# Designing a minibinder against the protease Prp

The target is the ribosomal processing cysteine protease Prp from Eubacteriales: MIKAVIYHNKDGKIKGFKVKGHAGFGTAGNDIVCAAVSAVVYTALGGLDELAGFRNFVERDGYMECHVPDGLNETESYIADIILKTMVIGLRQIEADYSEYIQLRFKEV

The starting design is a 68-residue minibinder: MSFTAEELFEVVLERSDSPTEKAAAALGIARYFVLRREGYSEEEILELFRERNPEFAEILEEAARRRQ

This is the structural model for those sequences.
């Protein structure tokens, strides 16, 4: 099971996220979910890098962690928030169809 | 013999630090599994990628070399 935690502040602005879990390939299903989740997450990280100007993430096998830095200007902060909310929309859609393979949670920070 | 997502992502992560390149590779991995589910052979899949996404074909070839 893939577990994704989205961290947001009191205003609903996303401050970071963590994604954990392997989709090991059995004879069915969860390797496709792993690839789909990875495509959504990596697209968002590419957007943060190219459009908001930061690469604050740690990655290893089956684990991804990203933090929005505190020093962003107003435009960068807005762009980052929109990108990350778009990522969450994509992850919710995957979760809706594959709830046995991915769990999305939200935590206020 | 089919690859797992873990095997393919291991190759991707060693080849690139670029999130955009990893996103493209993840889309290739998703398509690989769709084609496998549709009944294409490893050889057919590799030839399709050599035509349309040669960067991902290289990922498949590297994964195959690691098994040898």
């Amino acid at each position: 099971m893939i577990k994704a935690v989205i961290y947001h502040n009191k205003d609903g602005k996303i401050k970071g996220f963590k994604v954990k879990g392997h989709a090991g390939f059995g004879t069915a299903g969860n390797d496709i979910v792993c690839a789909a989740v990875s495509a959504v997450v990596y697209t968002a990280l590419g957007g943060l890098d190219e459009l908001a100007g930061f690469r604050n993430f740690v990655e290893r096998d089956g684990y991804m962690e990203c933090h929005v830095p505190d020093g962003l200007n107003e435009t960068e902060s807005y762009i980052a928030d929109i990108i990350l909310k778009t990522m969450v929309i994509g992850l919710r859609q995957i979760e809706a169809d594959y709830s046995e393979y991915i769990q999305l949670r939200f935590k206020e920070v | 013999m089919s690859f797992t997502a873990e095997e393919l992502f291991e190759v991707v992560l060693e080849r690139s630090d670029s999130p955009t390149e990893k996103a493209a590779a993840a889309l290739g991995i998703a398509r690989y599994f769709v084609l496998r589910r549709e009944g294409y052979s490893e050889e057919e899949i590799l030839e399709l990628f050599r035509e349309r996404n040669p960067e991902f074909a290289e990922i498949l070839e590297e994964a195959a070399r690691r098994r040898q």

The site centres on a helical stretch of the target from Asp31 to Glu50, including Ala35, Ser38, Ala39 and Tyr42. Nearby lie the target's acidic Glu59, on a strand, and Asp61, in a loop. The binder meets this surface with its first two helices and the loop between them.

All structures and outcomes here are a structural model's predictions, and none has been verified by measurement. Each mutant is compared with its parent, the best design so far.

## 1. Leu13→Arg

Leu13, in the binder's first helix, rests against target Glu59. Is Leu13→Arg deleterious to binding?

Result: No, it is predicted to be advantageous, and this mutant becomes the parent. Arg13 keeps the contact, while binder Phe9 now reaches target Tyr42. A positive side chain probably suits this acidic patch better than leucine does.

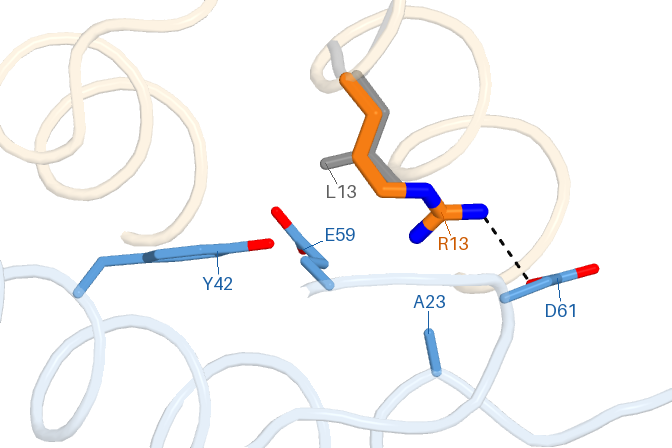
Leu13→Arg, with the old side chain gray, the new one orange, and target residues including Glu59 and Asp61 blue. These views use one predicted model apiece and draw its polar contacts as dashes; the text follows the consensus of the predictions, so the two can differ.

## 2. Glu6→Arg/Leu27→Ser/Phe33→Ile

In the binder's first helix, Glu6 grazes target Ala23 and Gly24. In its second, Leu27 meets target Ala39, and Phe33 covers target Asp31 and Ile32. Do these three swaps weaken binding?

Result: Yes, in the model they do, so the parent stays. Arg6 forms a salt bridge with target Asp61 and Ile33 keeps both neighbours, but Ser27 loses its contact and binder Ile29 leaves target Ala35. The lost hydrophobic packing may outweigh the new charge pair.

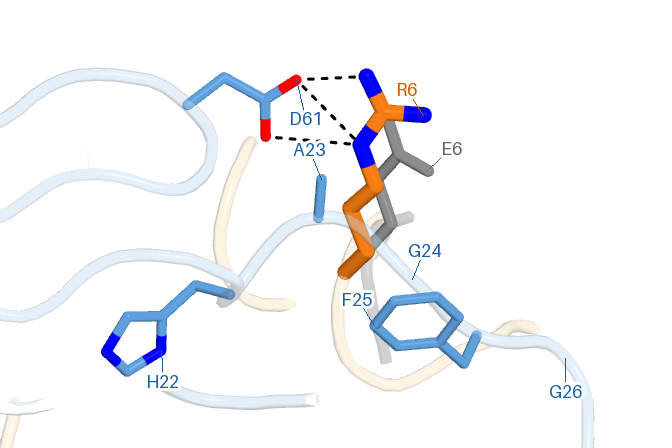
Glu6→Arg beside target His22, Ala23, Gly24 and Asp61.

## 3. Phe9→Leu/Ala30→Arg

Binder Phe9, in the first helix, lies against target Ala35, Ser38 and Tyr42. Binder Ala30, in the second, just brushes target Ala35. How does predicted affinity change with both swapped?

Result: It rises, and both swaps carry forward. Leu9 touches only target Ser38, while Arg30 skims target Ile32, Ala35 and Ala36. These contacts do not explain the gain.

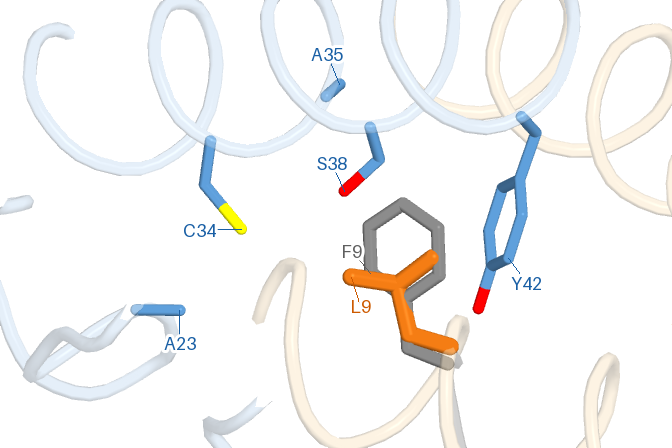
Phe9→Leu beside target Ala35, Ser38 and Tyr42.

## 4. Ile29→Trp/Arg37→Ile

On the binder's second helix, Ile29 contacts target Ala35, and Arg37 contacts target Ile32. How would you describe the impact of these swaps on binding?

Result: Strongly negative, the model predicts, and the parent stands. The mutant cannot be placed reliably on the target. Tryptophan may be too bulky here, though either swap could be responsible.

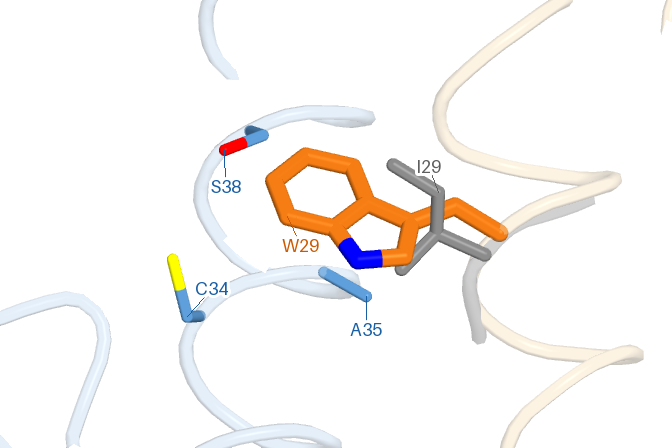
Ile29→Trp beside target Cys34, Ala35 and Ser38.

## 5. Ala5→Arg

Ala5, in the binder's first helix, nestles against target Asp31 and Cys34, with a backbone hydrogen bond to the aspartate. Would Ala5→Arg be a step backward?

Result: Yes, predicted binding worsens sharply, and the swap is dropped. No convincing complex emerges, perhaps because a spot that fits a methyl group has no room for arginine, even beside an acid.

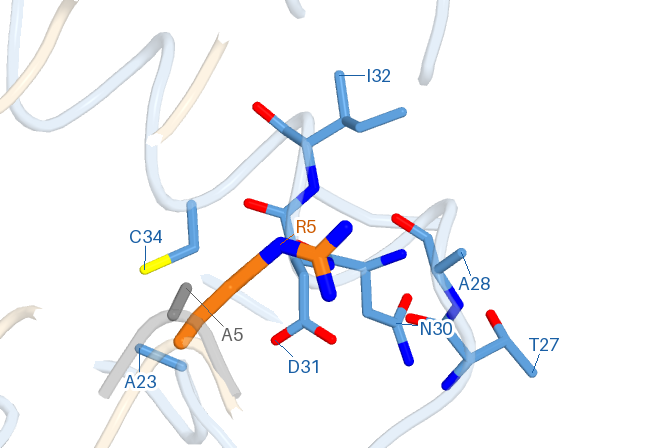
Ala5→Arg laid onto the parent's pose, near target Asp31 and Cys34.

## 6. Arg13→Asn/Ala23→Phe/Ala26→Lys

Binder Arg13 touches target Glu59 and, in this parent, forms a salt bridge with target Asp61. On the binder's second helix, Ala23 meets target Tyr42 and Thr43, and Ala26 meets target Ser38 and Ala39. Are these swaps deleterious?

Result: Yes, they are predicted to be severely so, and none is kept. The binder's placement becomes uncertain. Two large side chains may force the helices apart, and asparagine cannot supply the salt bridge.

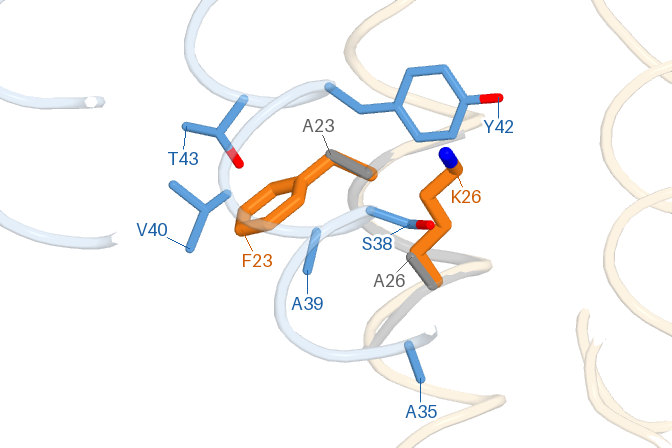
Ala23→Phe/Ala26→Lys laid onto the parent's pose, near target Ser38, Ala39, Tyr42 and Thr43.

## 7. Glu6→His/Arg13→Phe

Binder Glu6 now sits against target Asp61, a like charge. Binder Arg13 pairs with that aspartate and touches target Glu59. Does swapping both weaken binding?

Result: Yes, computed binding is far weaker, and the parent remains. With no dependable structure the cause is unclear, but losing a positive charge beside two acids is a plausible contributor.

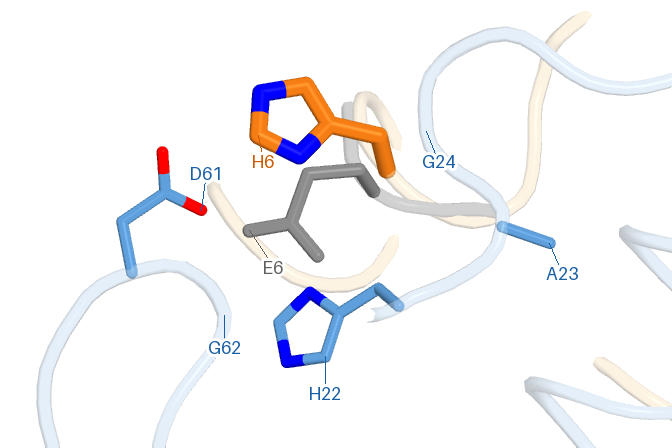
Glu6→His beside target His22, Gly24 and Asp61.

## 8. Glu6→Arg/Gly28→Asn/Glu42→Asn

Binder Glu6 still faces target Asp61. Gly28 and Glu42, in the binder's second and third helices, have no lasting target contact. What do these swaps do to predicted affinity?

Result: It rises, making this mutant the parent. Arg6 lies against target His22 and forms a salt bridge with target Asp61, while neither asparagine engages the target. Turning repulsion into attraction could explain the gain, but no mutant tests that swap alone.

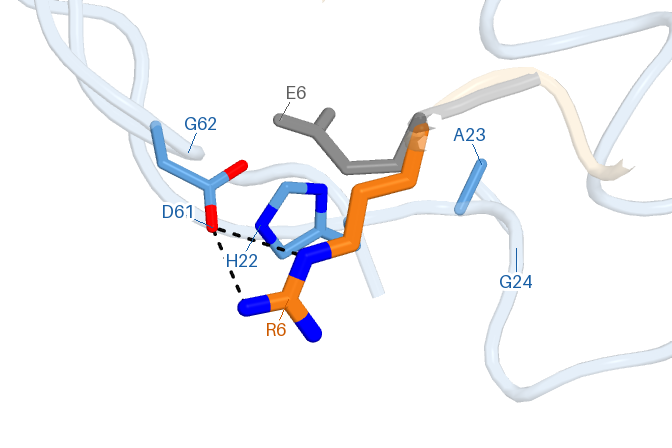
Glu6→Arg among target His22, Ala23, Asp61 and Gly62.

## 9. Arg6→Glu/Lys22→Ala

Binder Arg6 touches target His22 and pairs with target Asp61. Binder Lys22, in the second helix, leans on target Tyr42 and pairs with target Glu59. What is the impact of swapping them?

Result: Very negative, by prediction, so both swaps are discarded. Glu6 touches target Ala23 and hydrogen-bonds to the backbone of target Gly24, but again faces a like charge. Ala22 keeps only the tyrosine contact. Binder positions 6, 13 and 22 all lose their salt bridges, which probably accounts for the decline.

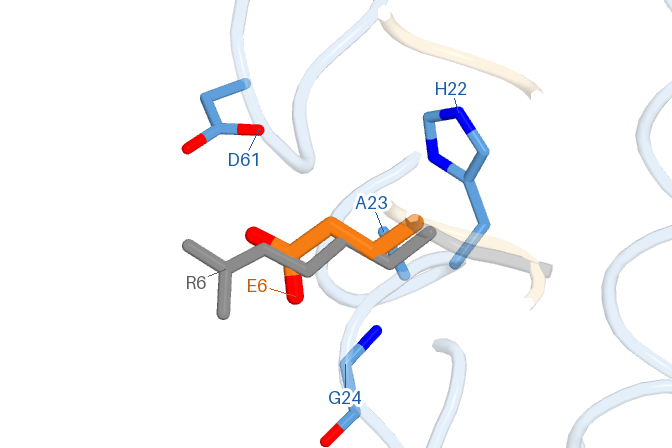
Arg6→Glu beside target His22, Ala23, Gly24 and Asp61.

## 10. Ala26→Val

Binder Ala26 sits against Ser38 and Ala39 on the target helix. Would Ala26→Val be a step backward?

Result: Yes, modelled binding worsens greatly, and alanine stays. Val26 adds contacts with target Ala35 and Tyr42, but binder Leu9 loses target Ser38 and binder Ile29 loses target Ala35. The branched side chain seems to act as a wedge, lifting its neighbours away.

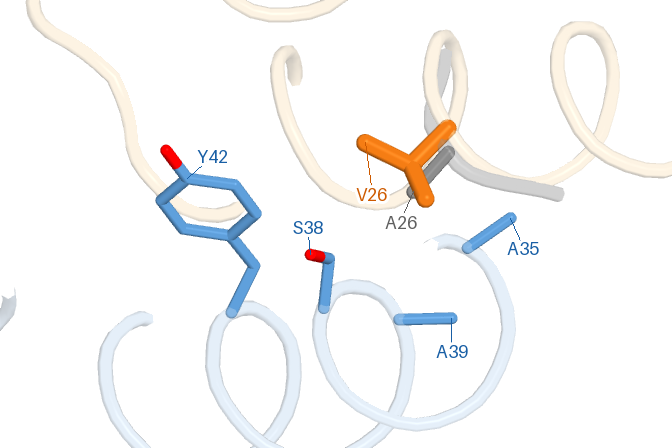
Ala26→Val beside target Ala35, Ser38, Ala39 and Tyr42.

## 11. Asp17→Ala/Ala26→Val

Asp17, in the binder's loop, makes a backbone hydrogen bond to target Arg55, and binder Ala26 touches target Ser38 and Ala39. Is this pair of swaps deleterious?

Result: Yes, highly deleterious in the model, and the parent is retained. Ala17 preserves the hydrogen bond and binder Arg30 settles onto target Ala35. However, Val26 again gains contacts while binder Leu9 and Ile29 lose theirs. Given mutant 10, valine is the likely cause.

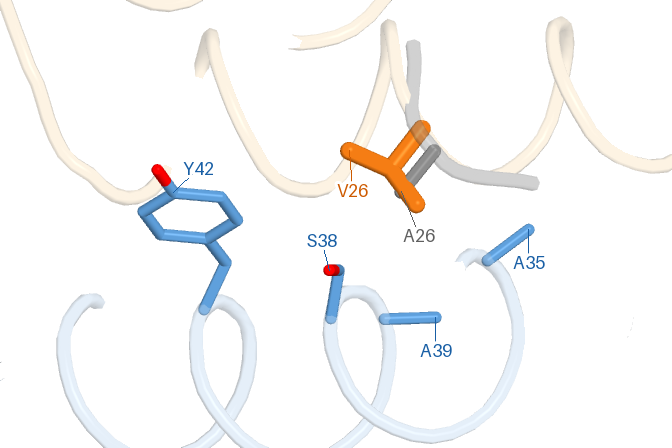
Ala26→Val in the double mutant, with target Ala35, Ser38, Ala39 and Tyr42.

## 12. Arg13→His

Binder Arg13 lies along target Glu59 and pairs with target Asp61. Does Arg13→His weaken binding?

Result: Yes, a large loss is predicted, so arginine stays. His13 hydrogen-bonds to target Tyr42 and Glu59, and binder Arg37 gains target Ile32. Yet the salt bridge disappears, binder Leu9 leaves target Ser38, and binder Pro19 leaves target Gly46. A shorter, mostly neutral side chain apparently cannot replace arginine's reach and charge.

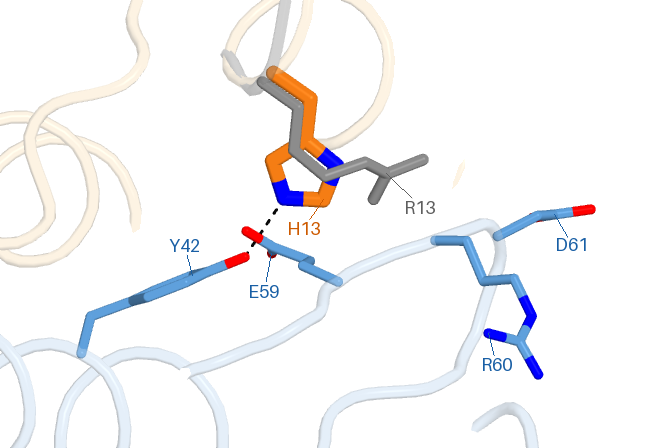
Arg13→His beside target Tyr42, Glu59 and Asp61.

## 13. Ala26→Phe/Phe33→Ile

Binder Ala26 faces target Ser38 and Ala39, while binder Phe33 covers target Asp31 and Ile32. How does predicted affinity respond to these swaps?

Result: It falls steeply, and neither is kept. The model finds no trustworthy arrangement. Since even valine fares badly at binder position 26, crowding by phenylalanine is plausible, though the other swap may contribute.

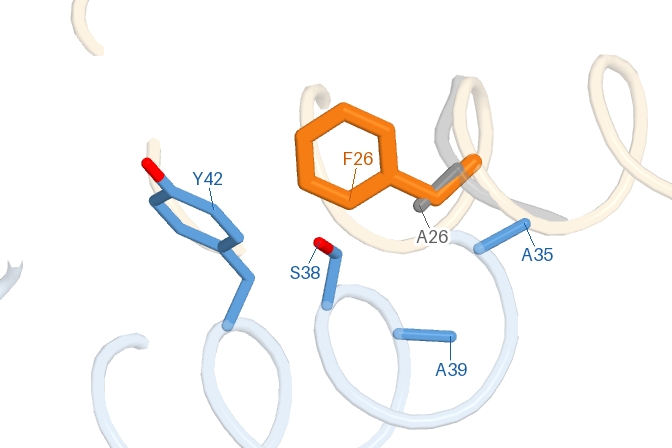
Ala26→Phe beside target Ala35, Ser38, Ala39 and Tyr42.

## 14. Arg13→Ile

Binder Arg13 spans the target's Glu59 and Asp61. How would you describe the impact of Arg13→Ile?

Result: Negative, according to the prediction, leaving the parent in place. Ile13 still touches target Glu59 but cannot form a salt bridge, suggesting that packing alone serves this patch less well.

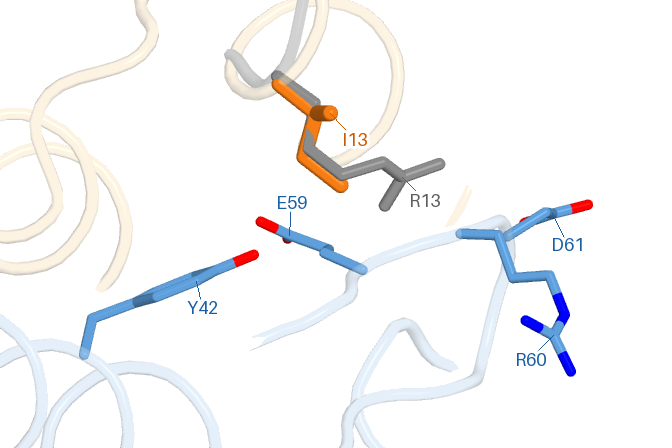
Arg13→Ile beside target Tyr42, Glu59 and Asp61.

## 15. Arg6→Trp/Asp17→Gly

Binder Arg6 engages target His22 and Asp61, and binder Asp17 has its backbone hydrogen bond to target Arg55. Would these swaps set the binder back?

Result: Yes, expected binding worsens, and both are dropped. Trp6 touches only target Asp61, with no salt bridge, and Gly17 loses steady contact. Binder Arg13 gains target Arg60 and binder Arg37 gains target Ile32, apparently too little to compensate.

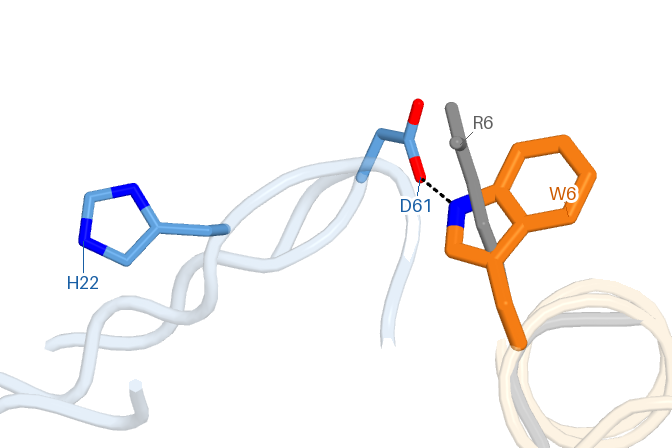
Arg6→Trp beside target His22 and Asp61.

## 16. Pro19→Ile/Ala26→Leu

Pro19, early in the binder's second helix, rests on target Leu45, Gly46 and Phe57. Binder Ala26 meets target Ser38 and Ala39. Are these swaps deleterious?

Result: Yes, the predicted harm is large, and the parent stays. No reliable binding mode appears. Leucine probably crowds the target helix, although the effect of losing proline cannot be separated out.

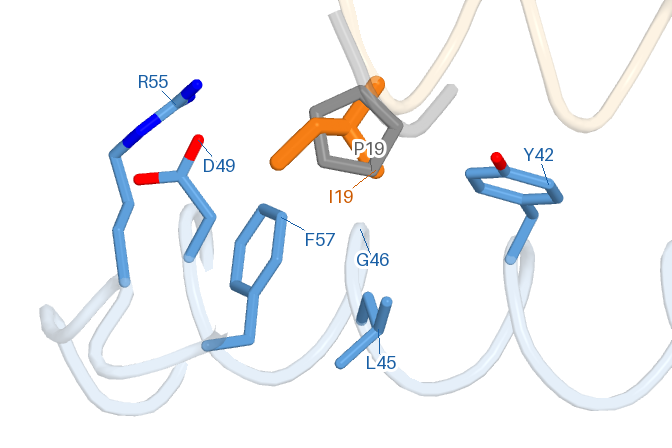
Pro19→Ile beside target Leu45, Gly46 and Phe57.

## What does this target want from a binder?

The best design is mutant 8, which has a confidently modelled interface and is predicted to be far better than the start. It carries Glu6→Arg/Phe9→Leu/Leu13→Arg/Gly28→Asn/Ala30→Arg/Glu42→Asn.

Its sequence is: MSFTARELLEVVRERSDSPTEKAAAALNIRRYFVLRREGYSNEEILELFRERNPEFAEILEEAARRRQ

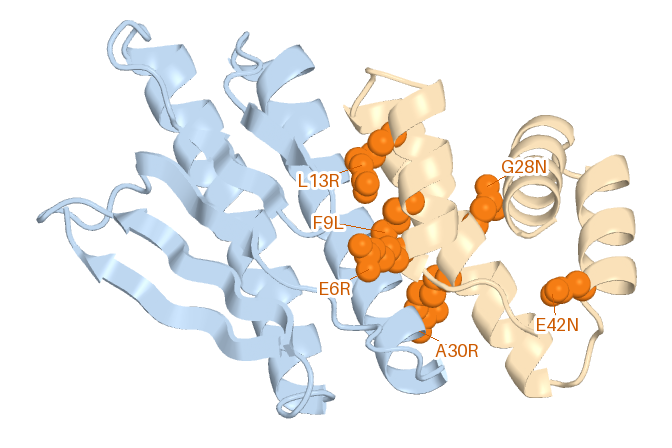
The final complex, with the target pale blue, the binder pale orange, and side chains that differ from the start as orange spheres.

The predictions favor long, positive side chains facing the target's acids: binder Arg6 and Arg13 pair with target Asp61, and binder Lys22 with target Glu59. The evidence is clearest at binder position 13, where arginine outperforms leucine, histidine and isoleucine in single swaps.

Against the target helix, they favor alanine at binder positions 5 and 26, and possibly 23. Around these, binder Leu9, Pro19, Leu27, Ile29 and Phe33 supply nonpolar packing. Hydrogen bonds link binder Asp17 to target Arg55, and binder Thr20 to target Glu50.

They argue against bulk at those alanines, against an acid facing target Asp61, and against giving up salt bridges. Extra contacts at one position appear to be a poor trade when neighbouring residues lose theirs.